The binder covered a patch of strands and adjoining loops on a DsbD N-terminal domain-containing thiol:disulfide interchange protein from an Alphaproteobacteria bacterium. This surface was largely nonpolar, with acidic side chains at its margins. All structures and binding outcomes described here were computational predictions, and none was measured.

The target sequence was: MRLILLCLLLWSPPTLAASESSAWQRHEAVSARLITTATTIAVELKLADGWHTYWREPGASGIAPEFTYTTSPNIEIGAVVYPPPIFVDDGSGGYYGYEGGVIFQSPLHRLNAGAGHIGLSLFIGVCRDLCVPVQFDWQVDISAITR

The starting design, a 94-residue minibinder, was: ELTELLRELIEAAREYVGEERAEELKERVDELPEDEDARINIYDKNGRLLVEIRLHGKKLAFALNSPSAGKELWRAYARVYEEARNEGMYRPVQ

In silico complex, binder last:
């Protein structure tokens, strides 16, 4: 008679960090959404195949992304963290930038538990054989921390 | 209107192309037919392509050759681009 001791390890799945995502704002060459957590605000870009955008120091051509934040007084946004770019030799001196997907992340600091607000405008250039200027705008409410 | 926004784009390019050339380019924009294909290449004072305006399928193109040329010219171009898109006049080029 075989006694199988079934050790049910109660496996709680890891609690996902609380995050909220905006809807995707879509253009032909690029889509963007905002992702917020308790401590970060991030922009996720998806570029159409063959299109690229630029790093904060794009090189001989291109334009740096321009982030403009407007916040309620109880919120501070830190500097944008740019992922490591690729370099592409385009025969014109080259550029530093991104293809496919990229996430630009900034620290989000709450100065108190109160409700808050973040406005974000992002202006980028996206290019393949031609360039397209794109502007995204978000308004995000940040709920008060309650107990 | 697209014509007025194209004039504003050329005005934003004034410091790169010079006063006389900017006025010539504005006259060319005023003469563009609304429903026909057109192409205007804007070169800076060094002969480098600054802006290409192509109105075939309402496609718009932008090329920068100077890092200091950035924001005003890019934003003027953005206004032309958004107007063309909002009026259903823009088509992507593959």
């Amino acid at each position: 008679m075989r006694l199988i001791l079934l050790c049910l390890l109660l496996w709680s799945p890891p609690t996902l960090a609380a995050s909220e995502s905006s809807a995707w704002q879509r253009h032909e060459a690029v889509s963007a959404r905002l992702i917020t957590t308790a401590t970060t605000i991030a922009v996720e870009l998806k570029l159409a195949d063959g299109w690229h955008t630029y790093w904060r120091e794009p090189g001989a051509s291109g334009i740096a992304p321009e982030f403009t934040y407007t916040t309620s007084p109880n919120i501070e946004i830190g500097a944008v963290v740019y992922p490591p770019p690729i370099f592409v030799d385009d025969g014109s001196g080259g550029y530093y930038g991104y293809e496919g997907g990229v996430i630009f992340q900034s620290p989000l600091h709450r100065l108190n538990a109160g409700a808050g607000h973040i406005g974000l405008s992002l202006f980028i250039g996206v290019c393949r054989d031609l360039c397209v200027p794109v502007q995204f705008d978000w308004q995000v409410d940040i709920s008060a921390i309650t107990r | 209107e697209l014509t007025e926004l194209l004039r504003e784009l050329i005005e934003a390019a004034r410091e790169y192309v010079g006063e006389e050339r900017a006025e010539e380019l504005k006259e060319r924009v005023d003469e563009l037919p609304e429903d026909e294909d057109a192409r205007i290449n804007i070169y800076d004072k060094n002969g480098r392509l600054l802006v290409e305006i192509r109105l075939h399928g309402k496609k718009l193109a932008f090329a920068l050759n100077s890092p200091s040329a950035g924001k005003e010219l890019w934003r003027a171009y953005a206004r032309v681009y958004e107007e063309a898109r909002n009026e259903g006049m823009y088509r992507p080029v593959q």

The binder approached the target mainly through its third helix and the tail that followed. Every swap was made in the binder, and each variant was built from, and compared with, the best design so far.

The first variant changed Trp74 to Gly, removing a third-helix ring that lay against target Ile63, Phe123, Gly125, Cys131 and Pro133. It was expected to be a weaker binder, and no reliable complex was predicted. Glycine probably left this broad nonpolar patch uncovered, and it also tends to destabilize helices.

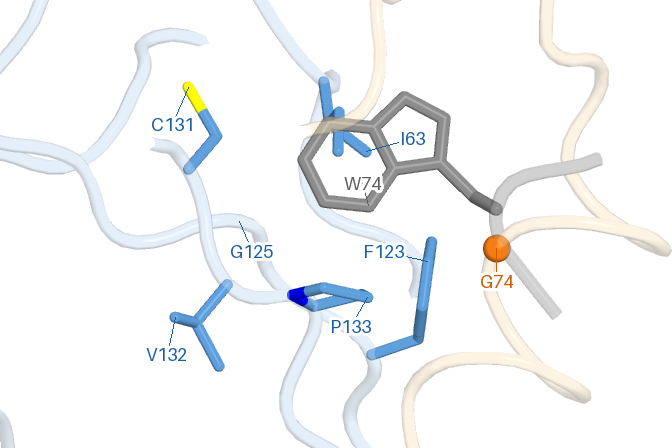
Trp74 to Gly beside target Ile63, Phe123, Cys131 and Pro133, with the old side chain gray, the new one orange and target residues blue. Dashes in these pictures mark polar contacts in a single prediction; the description keeps to bonds found in a majority of the models.

The next paired Lys71 to Glu with Val93 to Ile. The helical lysine had grazed target Glu66, while the tail valine rested on target Leu130. Expected binding was essentially unchanged, and neither swap was kept. Glu71 and Ile93 only brushed target Gly62 and Glu28, respectively, and binder Trp74 added contact with Gly62. The tolerated charge reversal suggested that the lysine had contributed little.

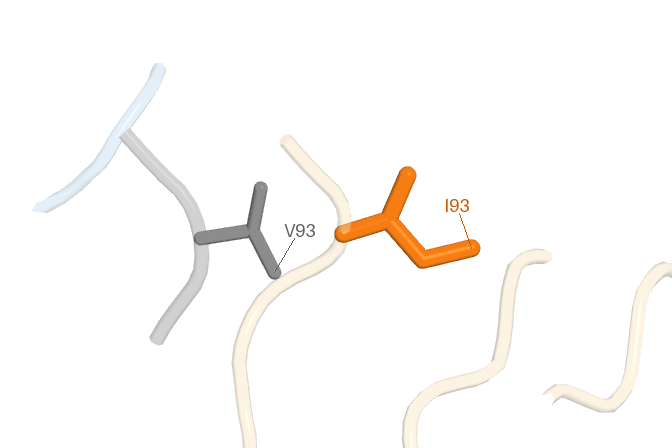
Val93 to Ile, with the old binder laid onto the new pose and no target residue close enough to draw.

Arg85 to Lys altered a third-helix residue that formed a salt bridge with target Glu28. This variant was expected to bind about as well as the starting design, which was retained. The lysine found no lasting partner, so the bridge appeared dispensable in this setting.

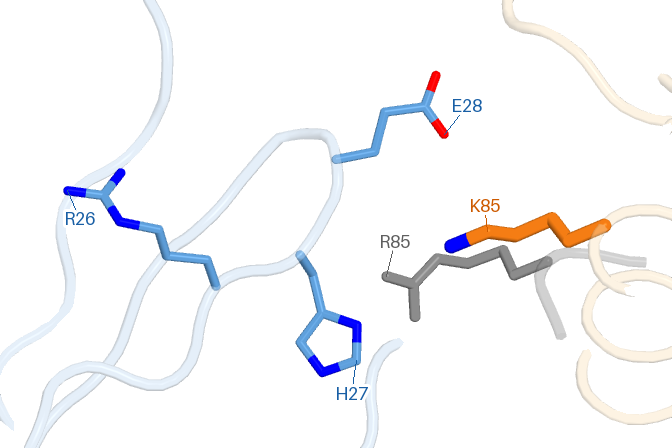
Arg85 to Lys near target Arg26, His27 and Glu28.

Trp74 to Gln placed a flexible, polar side chain where the ring had covered the patch around target Phe123. The prediction was for a weaker binder, with no dependable docking. Since glutamine suits helices well, the likelier problem was the loss of a large nonpolar face.

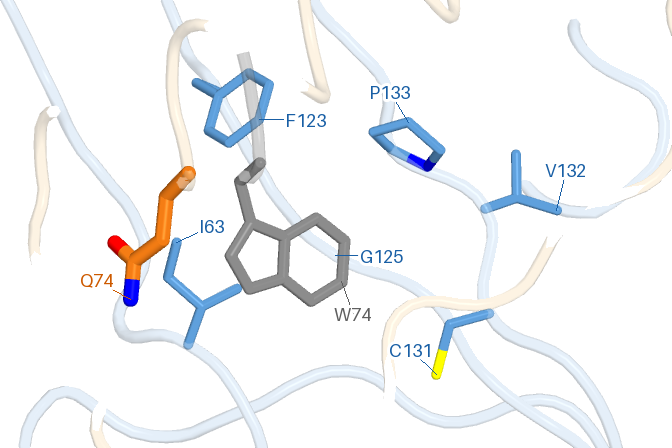
Trp74 to Gln, laid onto the earlier pose, near target Ile63, Phe123 and Pro133.

Trp74 to Tyr was then combined with Ala78 to Arg, one helical turn along, where the alanine sat against target Phe123 and Pro133. This too was expected to be a weaker binder, and its placement was uncertain. A smaller ring may have covered too little, or arginine may have crowded a tight nonpolar site; the two effects could not be separated.

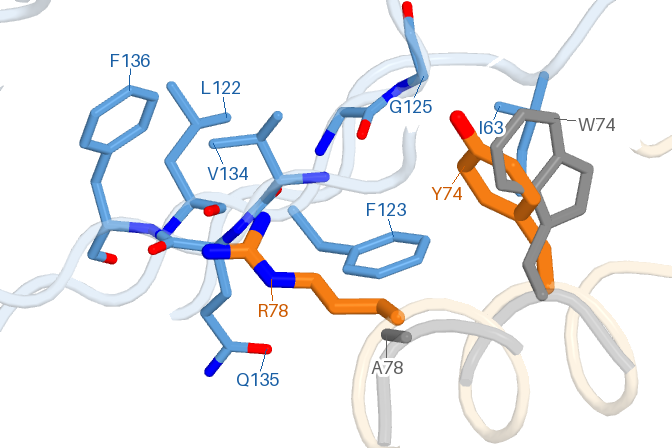
Trp74 to Tyr and Ala78 to Arg, laid onto the earlier pose, near target Ile63, Phe123 and Gln135.

Another variant combined Ala63 to Gly in the third strand, Ala69 to Ser in the following loop, and Lys71 to Arg. Neither alanine had a persistent target contact, and the lysine only skimmed target Glu66. Expected to be a stronger binder, it became the best design so far. Arg71 lay against Glu66 and formed a salt bridge, Gly63 lightly met target Leu130 and Cys131, and Ser69 stayed free. Binder Ser68 also reached target Ser61, while Arg85 lost its bridge. Arginine's longer reach offered a plausible explanation, although no swap was tested alone.

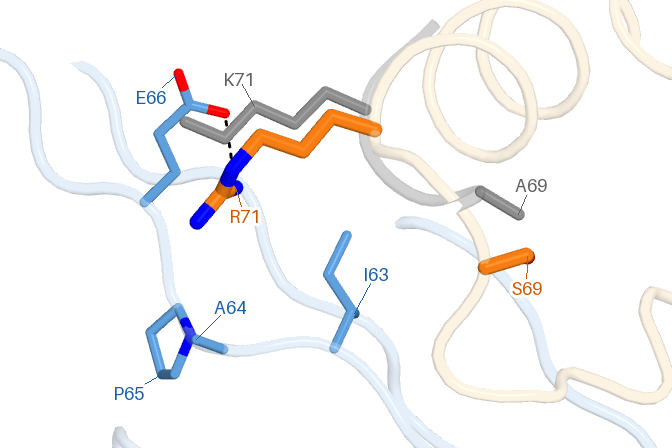
Lys71 to Arg and Ala69 to Ser near target Ile63, Pro65 and Glu66.

Gly70 to Asp, at a loop position with no regular target contact, came with Val93 to Leu, where the valine touched target Leu130. The pair was expected to give a stronger binder and was carried forward. Leu93 kept that contact, and Asp70 made none. Binder Pro67 and Arg71 newly met target Cys131 and Ile63, respectively, while Ser68 left target Ser61 and Tyr77 lost a hydrogen bond to the Cys131 backbone. The binder may have settled differently, perhaps because aspartate can stabilize the start of a helix.

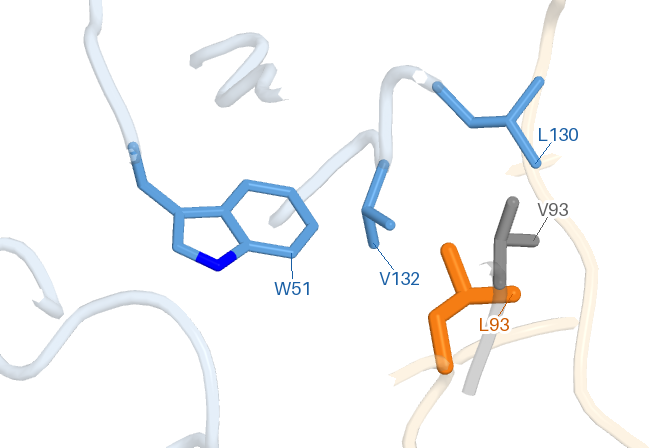
Val93 to Leu near target Trp51, Leu130 and Val132.

Arg75 to His was tried with Pro92 to Ala. The helical arginine had bridged to target Glu66 and leaned on Phe123, and the tail proline had rested on target Glu28. A weaker binder was expected. His75 still touched both partners but offered a hydrogen bond in place of the salt bridge, and Ala92 scarcely reached Glu28. Lost charge pairing or a looser tail could have been responsible.

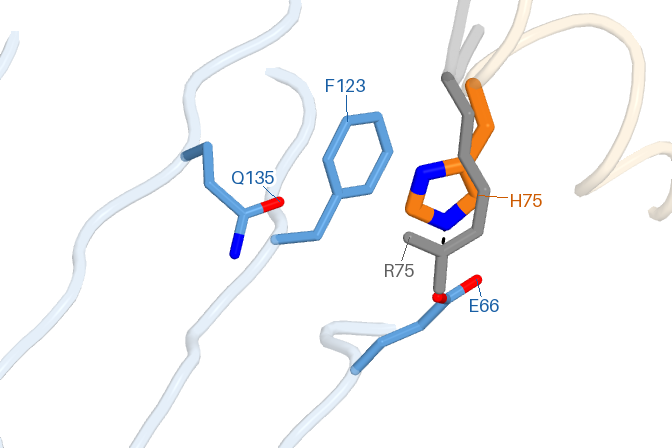
Arg75 to His beside target Glu66, Phe123 and Gln135.

Gly63 to Thr, Arg85 to Asn and Leu93 to Phe were made together. The glycine had skimmed target Leu130 and Cys131, the arginine by now lay on target His27, and the leucine on Leu130. The result was expected to be a weaker binder. Thr63 and Phe93 only grazed Leu130, and Asn85 had no stable partner, though binder Tyr77 regained its hydrogen bond. The added bulk near Leu130 apparently bought no better fit, but the cause remained shared among the swaps.

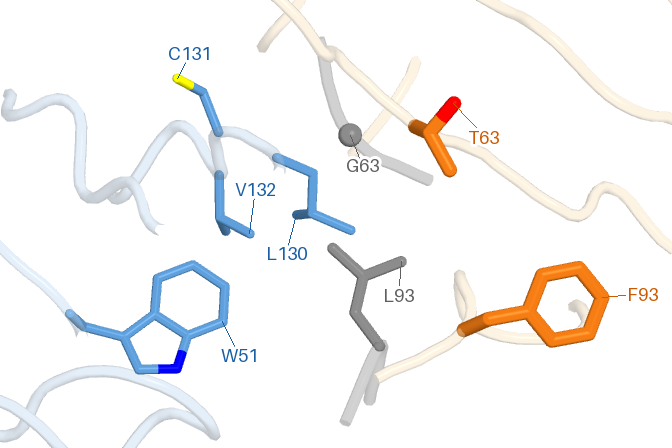
Leu93 to Phe and Gly63 to Thr near target Trp51, Leu130, Cys131 and Val132.

Glu52 to Tyr changed a second-strand residue touching target Leu130, while Ala78 to Ser changed the methyl group facing target Phe123 and Pro133. This variant was also expected to bind more weakly. Both positions kept their partners and binder Tyr77 again bonded to the target Cys131 backbone, so the contacts did not explain the decline. A hydroxyl in the nonpolar site at position 78 was one possible cost.

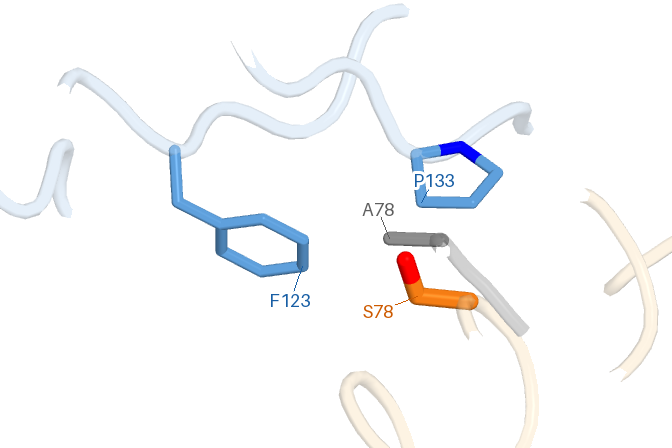
Ala78 to Ser beside target Phe123 and Pro133.

Ile40 to Leu, at a first-strand position without sustained target contact, accompanied Tyr81 to Ile in the third helix. The tyrosine had hydrogen-bonded to target His27 and lain against it and Val132. Here the expectation was a much stronger binder, which became the best design so far. Ile81 sat on target Pro133, while Leu40 stayed out of the interface. Binder Trp74 gained target Val132, Leu93 reached target Trp51, and the Gln94 backbone hydrogen-bonded to Trp51. A more compact residue at 81 may have let helix and tail settle closer, though Leu40 could have helped through the fold.

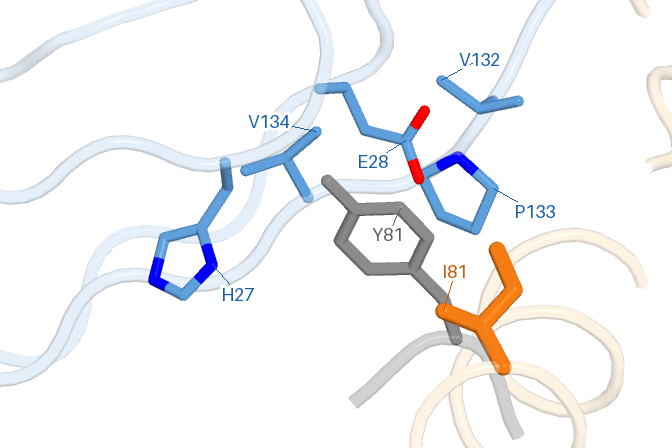
Tyr81 to Ile near target His27, Glu28, Val132 and Pro133.

Arg85 to Gln was tested alone, in a design where the arginine again bridged to target Glu28. It was expected to be a much weaker binder, and no trustworthy complex emerged. Neutral glutamine could not form that salt bridge. Lysine had been tolerated earlier without a bridge, so either positive charge itself mattered or the revised interface relied more on this residue.

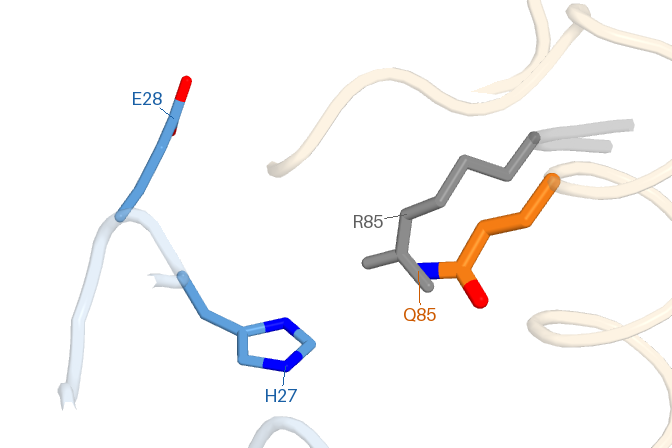
Arg85 to Gln near target His27 and Glu28.

Tyr90 to Arg replaced a tail residue that both lay against target Glu28 and hydrogen-bonded to it. A much weaker binder was again expected. Despite its complementary charge, Arg90 made no lasting contact. Binder Glu52, Trp74 and Pro92 lost target Leu130, Val132 and Glu28, respectively, while Tyr77 gained Pro133. The spread of these changes suggested that the tyrosine had helped position the tail and the wider interface.

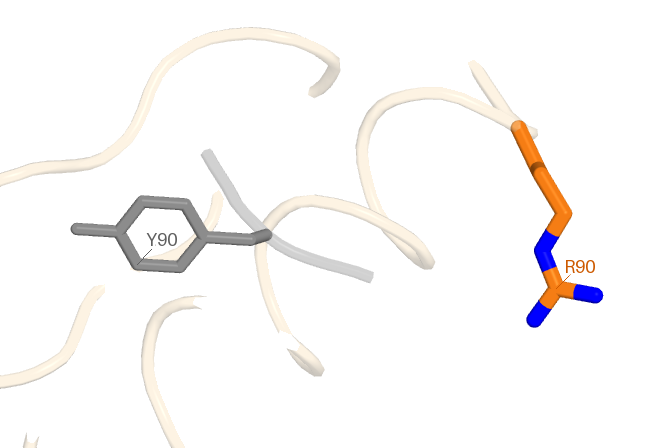
Tyr90 to Arg, with the old binder laid onto the new pose and no target residue near enough to draw.

Leu64 to Phe was joined by Arg75 to Gln and Arg85 to Met. The third-strand leucine shared a backbone hydrogen bond with target Cys131; Arg75 engaged target Glu66, Phe123 and Gln135; and Arg85 paired with target Glu28. The variant was expected to be a far weaker binder and could not be placed with confidence. Removing two salt bridges was a likely cause, leaving the effect of phenylalanine unresolved.

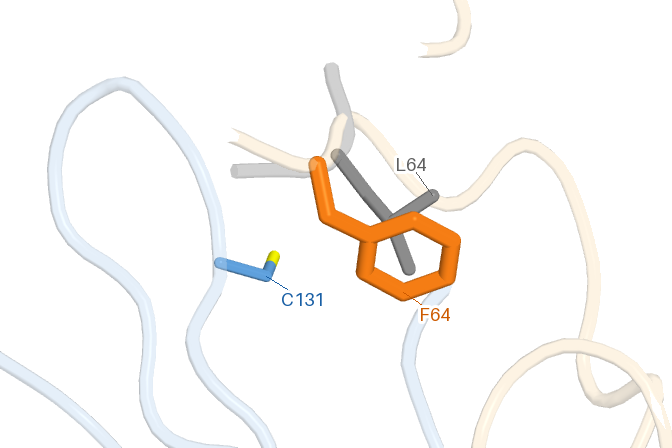
Leu64 to Phe beside target Cys131.

Ser69 to Asn lengthened a loop residue that just reached target Gly62. This single swap was expected to make a stronger binder and was adopted. Asn69 rested on target Ser61 and hydrogen-bonded to the Gly62 backbone. The longer amide probably spanned a gap that serine could not, finding a polar partner on the target loop's main chain.

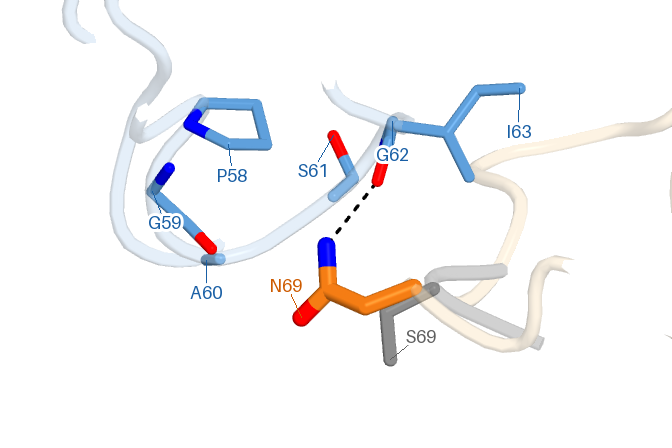
Ser69 to Asn beside the target loop from Pro58 to Ile63.

Arg71 to Gln, Arg75 to Tyr and Gln94 to Leu followed. Both arginines had bridged to target Glu66, with Arg75 also engaging Phe123 and Gln135, while the terminal glutamine brushed target Ala29 and Trp51. Together the swaps were expected to yield a much weaker binder. Tyr75 hydrogen-bonded to Glu66 and kept Phe123, but Gln71 and Leu94 made only glancing contacts. Binder Asn69 shifted from target Ser61 and Gly62 to Pro58, and Ser68 met target Gly59 and Ala60. These new contacts seemingly could not offset the loss of both charges beside Glu66.

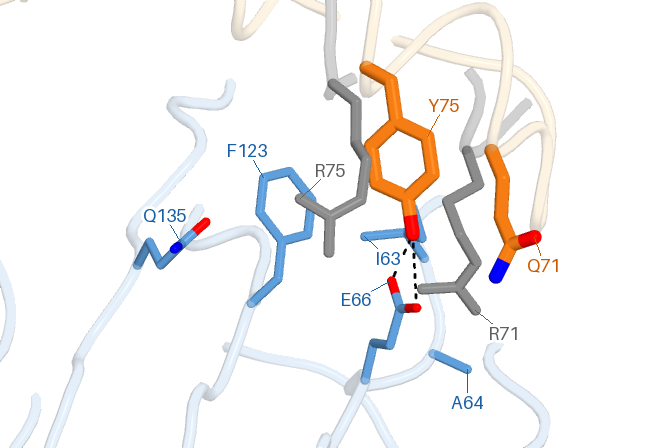
Arg75 to Tyr and Arg71 to Gln near target Ile63, Glu66, Phe123 and Gln135.

Trp74 to Tyr was also paired with Tyr77 to Trp, exchanging two rings on the third helix. Trp74 had covered the nonpolar patch, including target Cys131 and Val132, whereas Tyr77 only skirted target Pro133. This variant was expected to be a far weaker binder. Tyr74 kept the rest of the patch but lost Cys131 and Val132, while Trp77 lay on Pro133. Binder Ser68 gained a backbone hydrogen bond to target Gly62, and Glu52 left target Leu130. A large ring one turn away apparently could not replace the coverage at position 74.

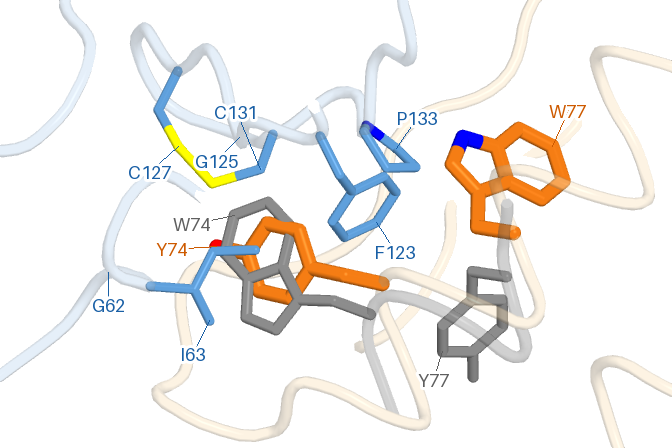
Trp74 to Tyr and Tyr77 to Trp near target Ile63, Phe123, Cys131 and Pro133.

The best design overall was the variant that introduced Asn69, and it also carried Leu40, Gly63, Asp70, Arg71, Ile81 and Leu93. Its interface was confidently modelled, and it was expected to be a much stronger binder than the starting design.

Its sequence was: ELTELLRELIEAAREYVGEERAEELKERVDELPEDEDARLNIYDKNGRLLVEIRLHGKKLAFGLNSPSNDRELWRAYARVIEEARNEGMYRPLQ

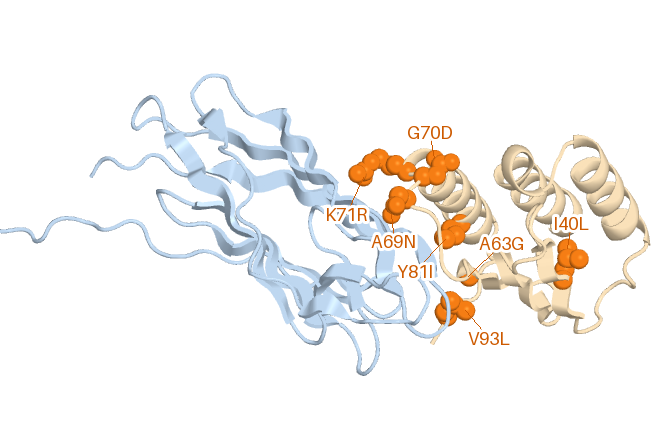
The whole final complex, with the target pale blue, the binder pale orange and side chains that differ from the start shown as orange spheres.

The predictions favored a nonpolar center bordered by positive charges. Binder Trp74 covered the target patch around Ile63, Phe123 and Pro133, and every variant replacing it fared worse. Small Ala78 and compact Ile81 completed this face, although their roles were inferred from combined swaps. Around it, the favored arrangement placed Arg71 and Arg75 against target Glu66, and Arg85 and Tyr90 against target Glu28. Binder Asn69 and the Leu64 backbone supplied hydrogen bonds to the target main chain, while Leu93 lay on target Trp51 and Val132.

The predictions argued against shrinking the ring at 74, neutralizing the arginines, replacing Tyr90 with arginine and, less certainly, putting polar or bulky residues at 78. Complementary charge alone did not ensure a contact; the favored side chains also had the shape and reach to meet their partners.